The target was an ABM domain-containing protein, or possibly one domain of it, with this sequence: MSSSSSKVDYLCVHVNVTCKPGTEDAFKEASLANARESSKEAGIARFDVIQDLSDSCKFVLVEVYKNTDAPAAHKETAHYLTWRQTVADMMAVPRQASKYANIFPSTAQGWDYGKDDQLE

The starting binder was a 72-residue minibinder: GKELEALREKYAKELKESELTKSLFIDAGDEDGFEEFMEYAQASFRKAKTLEEVREAFERAKEILEEYDRAR

Computed backbone of the complex, before any changes:
Amino acid sequence: MSSSSSKVDYLCVHVNVTCKPGTEDAFKEASLANARESSKEAGIARFDVIQDLSDSCKFVLVEVYKNTDAPAAHKETAHYLTWRQTVADMMAVPRQASKYANIFPSTAQGWDYGKDDQLE
Amino acid sequence: GKELEALREKYAKELKESELTKSLFIDAGDEDGFEEFMEYAQASFRKAKTLEEVREAFERAKEILEEYDRAR
Repeated sequence: MSSSSSKVDYLCVHVNVTCKPGTEDAFKEASLANARESSKEAGIARFDVIQDLSDSCKFVLVEVYKNTDAPAAHKETAHYLTWRQTVADMMAVPRQASKYANIFPSTAQGWDYGKDDQLE
Repeated sequence: GKELEALREKYAKELKESELTKSLFIDAGDEDGFEEFMEYAQASFRKAKTLEEVREAFERAKEILEEYDRAR
């Protein structure tokens, strides 16, 4: 029963970002590159990039970590450090993070990307 | 001068100790967010050349905290 049917306690983080007007596409490109590599980290269940439908400068990074050490490990990776450097001048205000515990779904299968999914 | 530096220090302290900063960063365990917000605010105070500009930068920093509060 070490399969996806067991309950997990994941750390779910929403990182709220507002980029400067005119930097939306560059921020998207940098964030996609980071997300593709971040999704391969053993400590990350999922790493989604979503854009506000009403304000194209606003994004949320949905970062779901499998344990409390994983955020620190993520911040040591080359892909995170490249992202941080690349987007530093694009930020209109500092990013802000909010942390949540998963309630639903309660299993890894509900959170982890499927093995047959194509991540672009 | 001395007045500008004193006001910068006063406003940095007020932001650091505010109830919104506490609830948004300290209570949430968001040390990185706290450090980034404070550096942003203090950098904006250093760029300001007059007392009025420092006051305006302080009001903008408070507005950012209020926006974060509404977003959570």

The site on the target centred on a loop running from Met91 through Ala92, Val93 and Pro94 to Arg95. Around it lay the helical residues Lys75, Tyr80, Arg84, Ala88 and Asp89, the strand residues Gln96, Ala97 and Lys99, and Lys20 from another loop. The starting binder engaged this surface mainly with Asp32, Glu36 and Tyr40 of helix 3 and Ile64 and Tyr68 of helix 4. Every structure and every effect on binding described here was predicted by computer, and none was measured. Each step made one mutation in the parent sequence, meaning the best design up to that point.

The first step, Tyr40Val, replaced a helix 3 tyrosine that packed against the target's Pro94. The variant scored below the parent sequence and was set aside. It could not be placed on the target with confidence, so there were no reliable new contacts to inspect. Aromatic rings stack well against proline, and valine was probably too short to supply an equivalent surface.

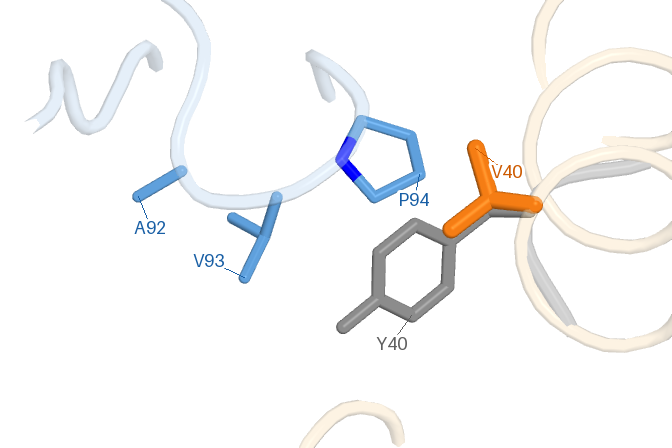
Tyr40Val laid onto the parent's pose near target Ala92, Val93 and Pro94, with the old side chain in gray, the new one in orange and the target's residues in blue. In every panel, a dashed line is a polar contact in that particular model; the discussion ignores those that don't recur across predictions.

Tyr40Ile exchanged the same ring, still resting on the target's Pro94, for a side chain one carbon larger than valine. This also scored below the parent, and its position on the target was again uncertain. Hydrophobicity alone was apparently not enough. Both isoleucine and valine branch close to the backbone and lack the flat face of a ring.

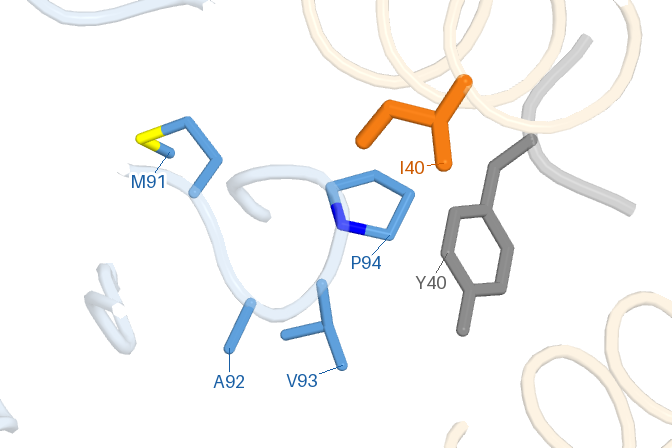
Tyr40Ile beside target Met91, Ala92, Val93 and Pro94.

Next came Glu36Gly, one turn earlier in helix 3. The glutamate formed salt bridges with the target's Arg84 and Arg95 and also lay against the Arg95 side chain. The mutant scored far above the parent sequence and took its place. Gly36 only grazed the target's Pro94 and Arg95, but the whole binder shifted. Its Asp32 now packed against target Ala97, its Glu35 paired with target Lys75, and its Glu39 leaned on target Arg84. In exchange, binder Ile64 left target Val93, and binder Tyr68 lost a hydrogen bond to the backbone of target Pro94. Glycine usually costs a helix some stability, so the likely benefit was room: despite its complementary charge, the glutamate may have kept helix 3 from settling into a better position.

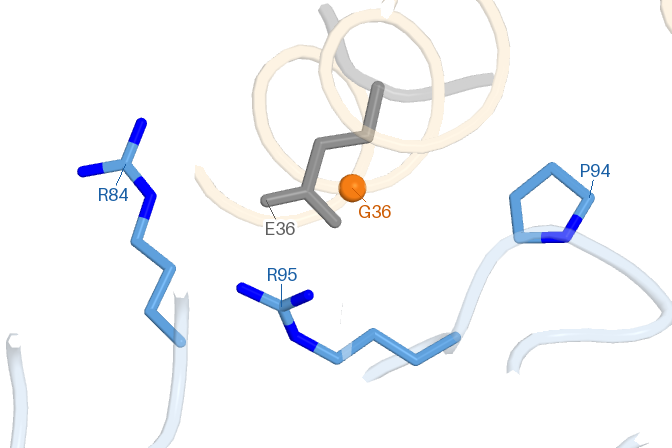
Glu36Gly with target Arg84, Pro94 and Arg95.

With Gly36 in place, Arg55Glu reversed the charge of a helix 4 residue that had no consistent contact with the target. The result was about level with the parent, and arginine stayed. The glutamate found no regular partner either, which suggested that charge this far from the interface mattered little.

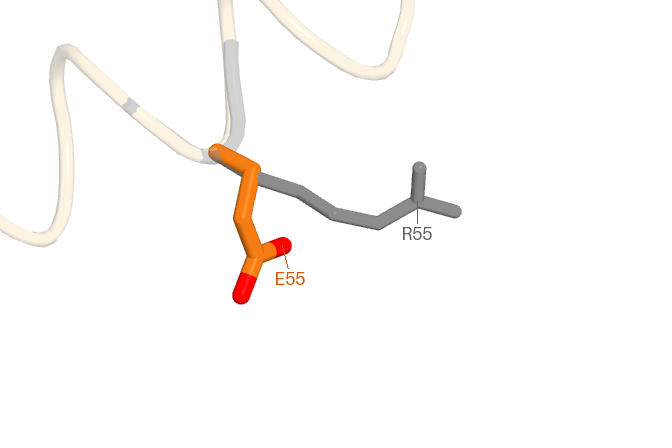
Arg55Glu, with no target residue near enough to be drawn.

Tyr40Phe removed the hydroxyl from the tyrosine, which in the shifted pose lay along the target's Met91, Ala92, Val93 and Pro94. Variant and parent scored much the same, so the tyrosine was retained. Phenylalanine covered the same stretch of loop, implying that the ring did the work and the hydroxyl was dispensable.

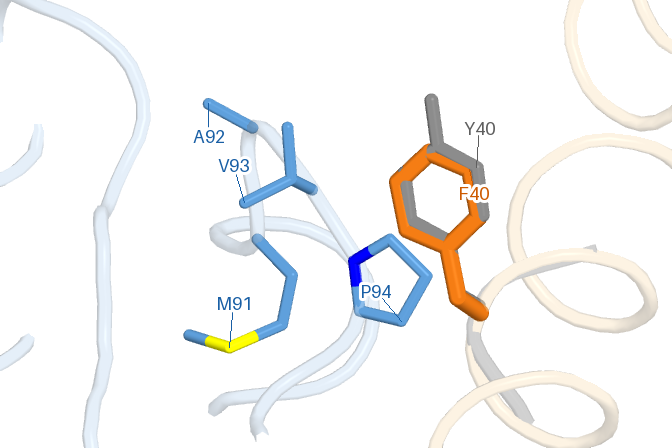
Tyr40Phe against the target loop from Met91 to Pro94.

A turn further along helix 3, Ala43Gly deleted a methyl group that rested on the target's Ala88. This scored far below the parent sequence. The glycine made only glancing contact with target Ala88 and Asp89. The loss of a small, close-fitting group may have been responsible, as may the flexibility of another glycine in a helix that already carried Gly36.

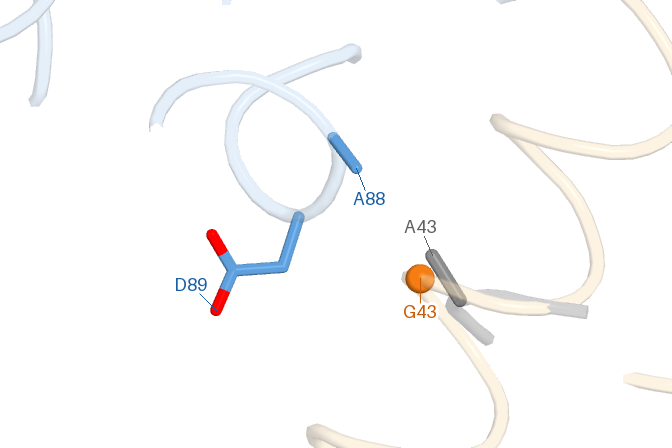
Ala43Gly opposite target Ala88 and Asp89.

Phe37Trp enlarged a helix 3 ring that touched the target's Pro94. The variant came out far below the parent. Tryptophan still packed on the proline, binder Tyr68 joined it there, and binder Arg46 gained a salt bridge to target Asp89, while binder Asp32 came away from target Ala97. These changes did not readily explain so large a drop, though the bulkier indole may have disturbed the seating of the helices.

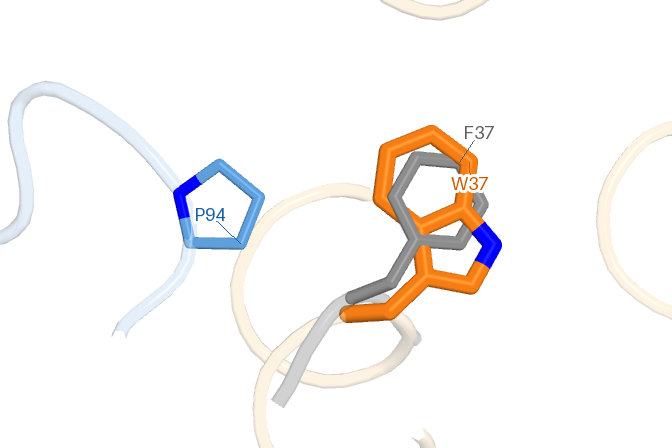
Phe37Trp next to target Pro94.

Tyr40Leu put a helix-favoring aliphatic residue in place of the ring that spanned the target's Met91 to Pro94. It scored far below the parent sequence, and the prediction gave no trustworthy arrangement of the complex. Since leucine suits a helix well, the trouble with valine and isoleucine had probably gone beyond their branching. The missing ring was the common factor.

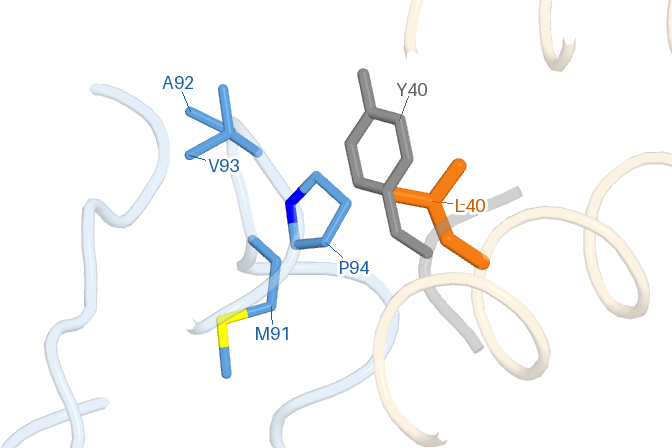
Tyr40Leu with target Met91, Ala92, Val93 and Pro94.

Tyr40Asn offered the same target loop a short polar amide instead of the tyrosine. This variant too fell far below the parent and could not be positioned reliably. Asparagine presumably covered little of this largely nonpolar patch, and burying its amide there would have been costly without hydrogen-bond partners.

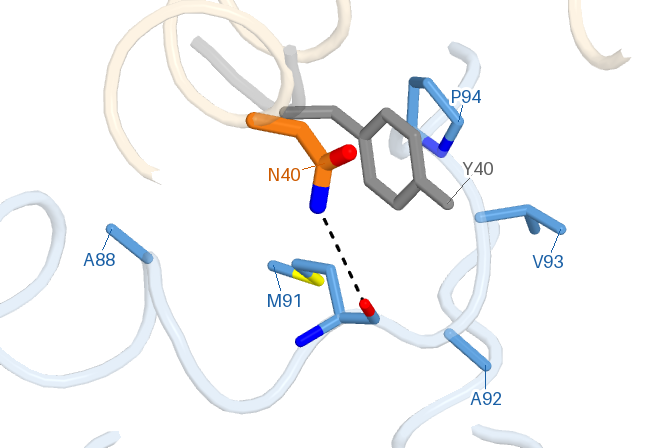
Tyr40Asn near target Ala88 and the loop from Met91 to Pro94.

Lys47Gln changed a helix 3 lysine that sat close to another positive charge, the target's Lys20. The mutation scored above the parent sequence and was carried forward with Gly36. Gln47 hydrogen-bonded to target Lys20 and to the backbone of target Asp89, against which it also packed, and binder Arg46 formed a salt bridge with that aspartate. Packing loosened between binder Asp32, Phe37 and Ala43 and target Ala97, Pro94 and Ala88, respectively. Turning a repulsion into a hydrogen bond seems to have outweighed those losses.

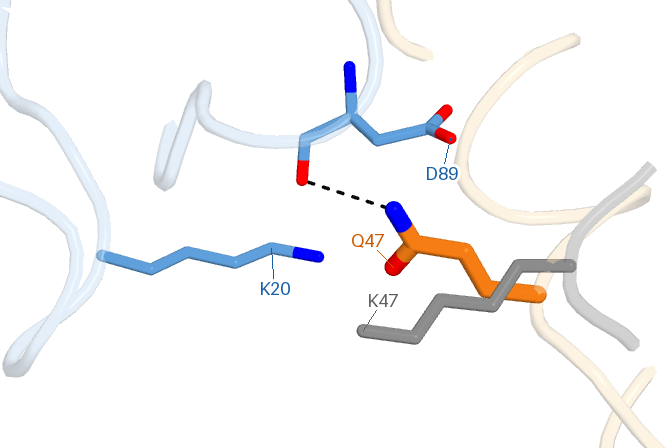
Lys47Gln with target Lys20 and Asp89.

At the other end of helix 3, Asp32Tyr replaced a carboxylate that at this stage formed salt bridges with the target's Lys75 and Lys99. The variant scored on a par with its parent and was not kept. The tyrosine packed against target Val13, Ala97 and Lys99, and the binder's Glu31 took over the pairing with Lys99. The new packing and the neighbouring acid plausibly made up for the lost charge.

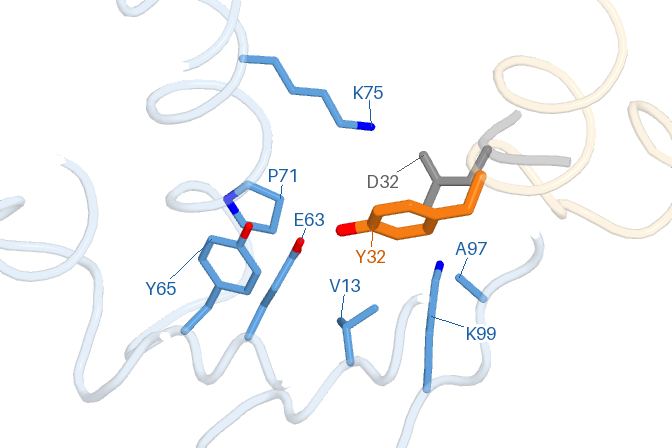
Asp32Tyr among target residues including Val13, Lys75, Ala97 and Lys99.

Ile64Val trimmed one carbon from a helix 4 side chain that now lay against the target's Pro94. It scored below the parent sequence. Valine still reached the proline, so the contacts offered no clear explanation. The smaller residue may simply have filled the space less snugly.

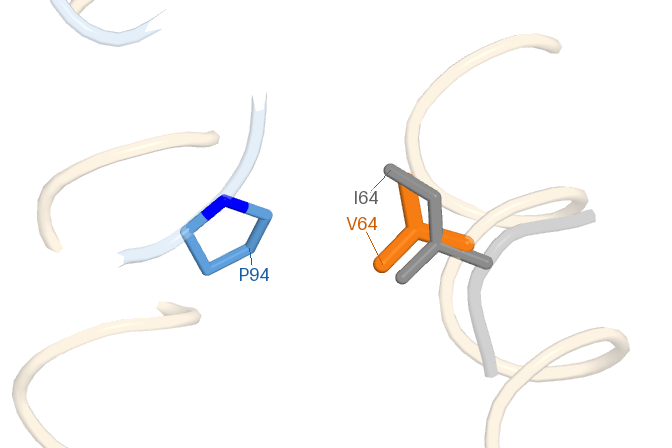
Ile64Val beside target Pro94.

Tyr40Leu was then made in the parent carrying Gln47, where the tyrosine still covered the target's Met91 to Pro94. Once more the variant scored far below the parent. This time the complex could be interpreted: leucine touched target Met91, Val93 and Pro94 but missed Ala92. Binder Asp32 and Ala43 regained their packing on target Ala97 and Ala88 without rescuing the design, which again pointed to a need for a broad, flat ring at position 40.

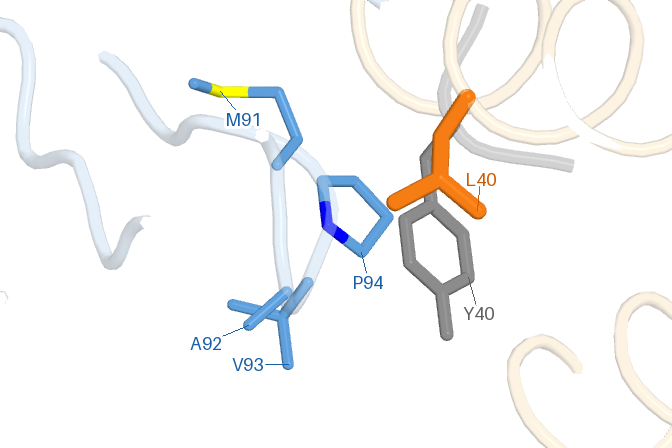
Tyr40Leu alongside target Met91, Ala92, Val93 and Pro94.

Ala43Arg introduced a long, positive side chain where the alanine now only brushed the target's Ala88 and Asp89. The mutant landed far below the parent sequence. Arginine packed on both residues and formed a salt bridge with Asp89, and binder Tyr40 gained a hydrogen bond to the backbone of target Ala92. However, binder Arg46 lost its own bridge to Asp89, binder Gln47 its bond to target Lys20, and binder Glu39 its packing on target Arg84. The arginine probably crowded the interface and took a partner that its neighbour already served.

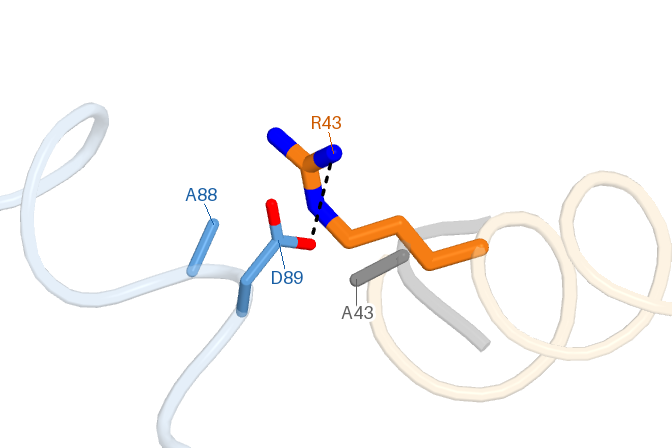
Ala43Arg facing target Ala88 and Asp89.

Phe37Tyr added a hydroxyl to a ring that, in this parent, scarcely reached the target's Pro94. The score was essentially unchanged, and phenylalanine remained. Tyrosine made fuller contact with the proline to no evident benefit. Position 37 seemed to have room for a hydroxyl, though not for the wider ring system of tryptophan.

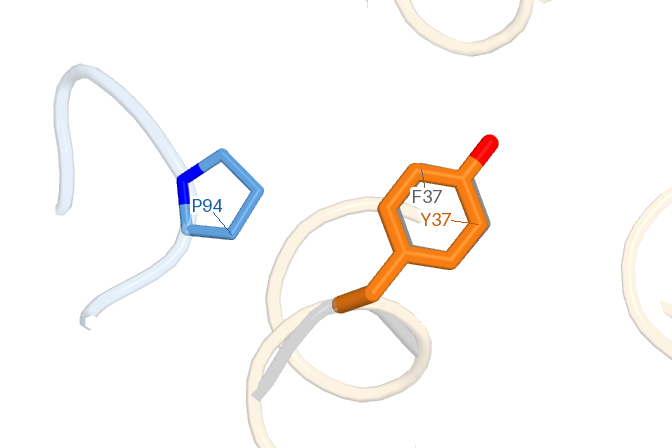
Phe37Tyr with target Pro94.

Gln47Arg replaced the glutamine that hydrogen-bonded to the target's Lys20 and to the backbone of its Asp89. This step scored below the parent. Arg47 formed a salt bridge with Asp89 and binder Ala43 settled back on target Ala88, but binder Arg46 lost its pairing with the aspartate, and a positive charge again stood near Lys20. With both lysine and arginine ranking under glutamine, repulsion was the likely cause.

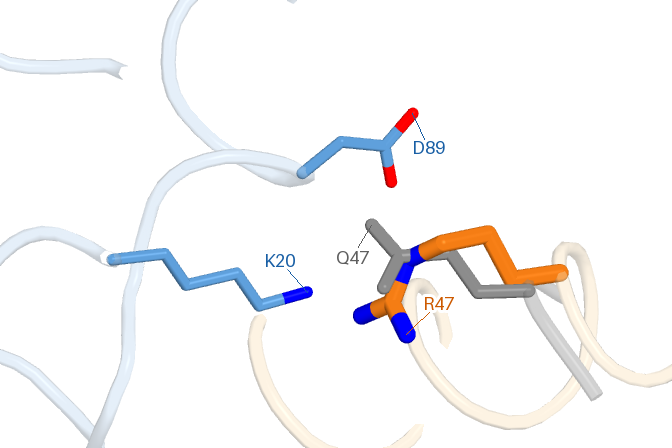
Gln47Arg near target Lys20 and Asp89.

Glu39Asp shortened a helix 3 acid that packed on the target's Arg84 and formed salt bridges with Arg84 and Arg95. It scored above the parent sequence and became the new parent. Aspartate kept all of those interactions, while binder Asp32 and Ala43 recovered their packing on target Ala97 and Ala88, and binder Gln47 ceased to pack on target Asp89. The shorter side chain may have let the helix sit closer while still satisfying the arginines.

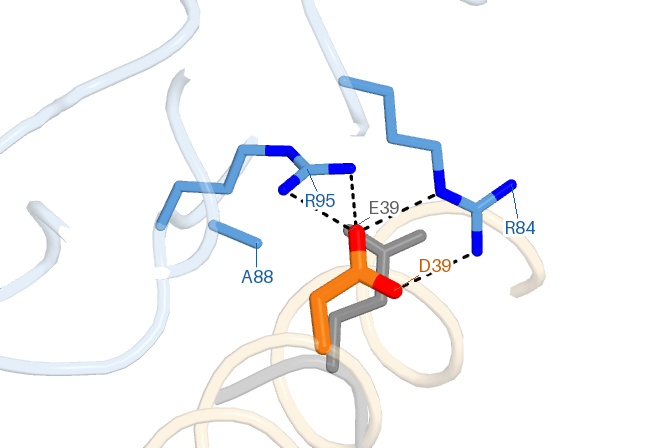
Glu39Asp with target Arg84, Ala88 and Arg95.

Ala43Asn placed an amide where the alanine now packed against the target's Ala88 and Asp89. The variant scored below the parent and was dropped. Asparagine packed on Ala88 and hydrogen-bonded to its backbone and to Asp89. Elsewhere, binder Glu35 paired with target Arg95, and binder Phe37 and Gln47 packed on target Pro94 and Asp89. Yet the Arg46 salt bridge and the Gln47 hydrogen bonds disappeared. As with arginine, a larger residue at position 43 appeared to make its contacts at its neighbours' expense.

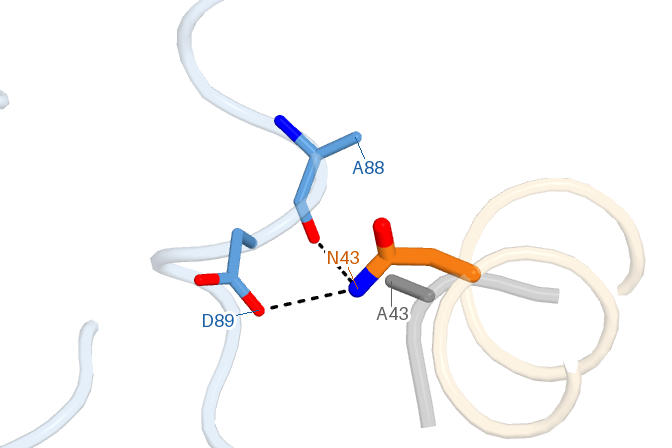
Ala43Asn beside target Ala88 and Asp89.

The best design overall carried Glu36Gly, Glu39Asp and Lys47Gln, scored far above the start and had a confidently predicted interface. Its sequence was: GKELEALREKYAKELKESELTKSLFIDAGDEDGFEGFMDYAQASFRQAKTLEEVREAFERAKEILEEYDRAR

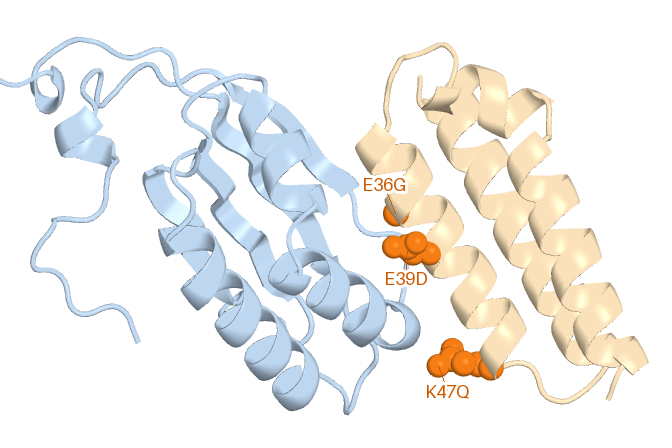
The final complex, with the target in pale blue, the binder in pale orange and the side chains that differ from the start as orange spheres.

The predictions favored a binder that laid helix 3 closely along the site, with an aromatic ring at position 40 covering the target loop from Met91 to Pro94. Tyrosine or phenylalanine served there, whereas the aliphatic residues and asparagine did not. Helix 4 added Ile64 against target Pro94, where it was preferred to valine, and Tyr68 against target Gln96. Acidic residues met the target's basic patch, with Asp32 at Lys75, Glu35 at Lys75 and Arg84, and Asp39 at Arg84 and Arg95. Aspartate outscored glutamate at 39, while position 32 also tolerated tyrosine. Further along, binder Arg46 paired with target Asp89, and a neutral amide at 47 suited target Lys20. Binder Glu35, Arg46 and Tyr68 were never mutated, so their roles rested on modelled contacts alone.

Predicted binding was also best with small residues where the helix approached the target: glycine rather than glutamate at 36, and alanine rather than glycine, asparagine or arginine at 43. The things to avoid were losing the ring at 40, tryptophan at 37, a positive charge at 47, and side chains that gained contacts of their own while displacing those of their neighbours.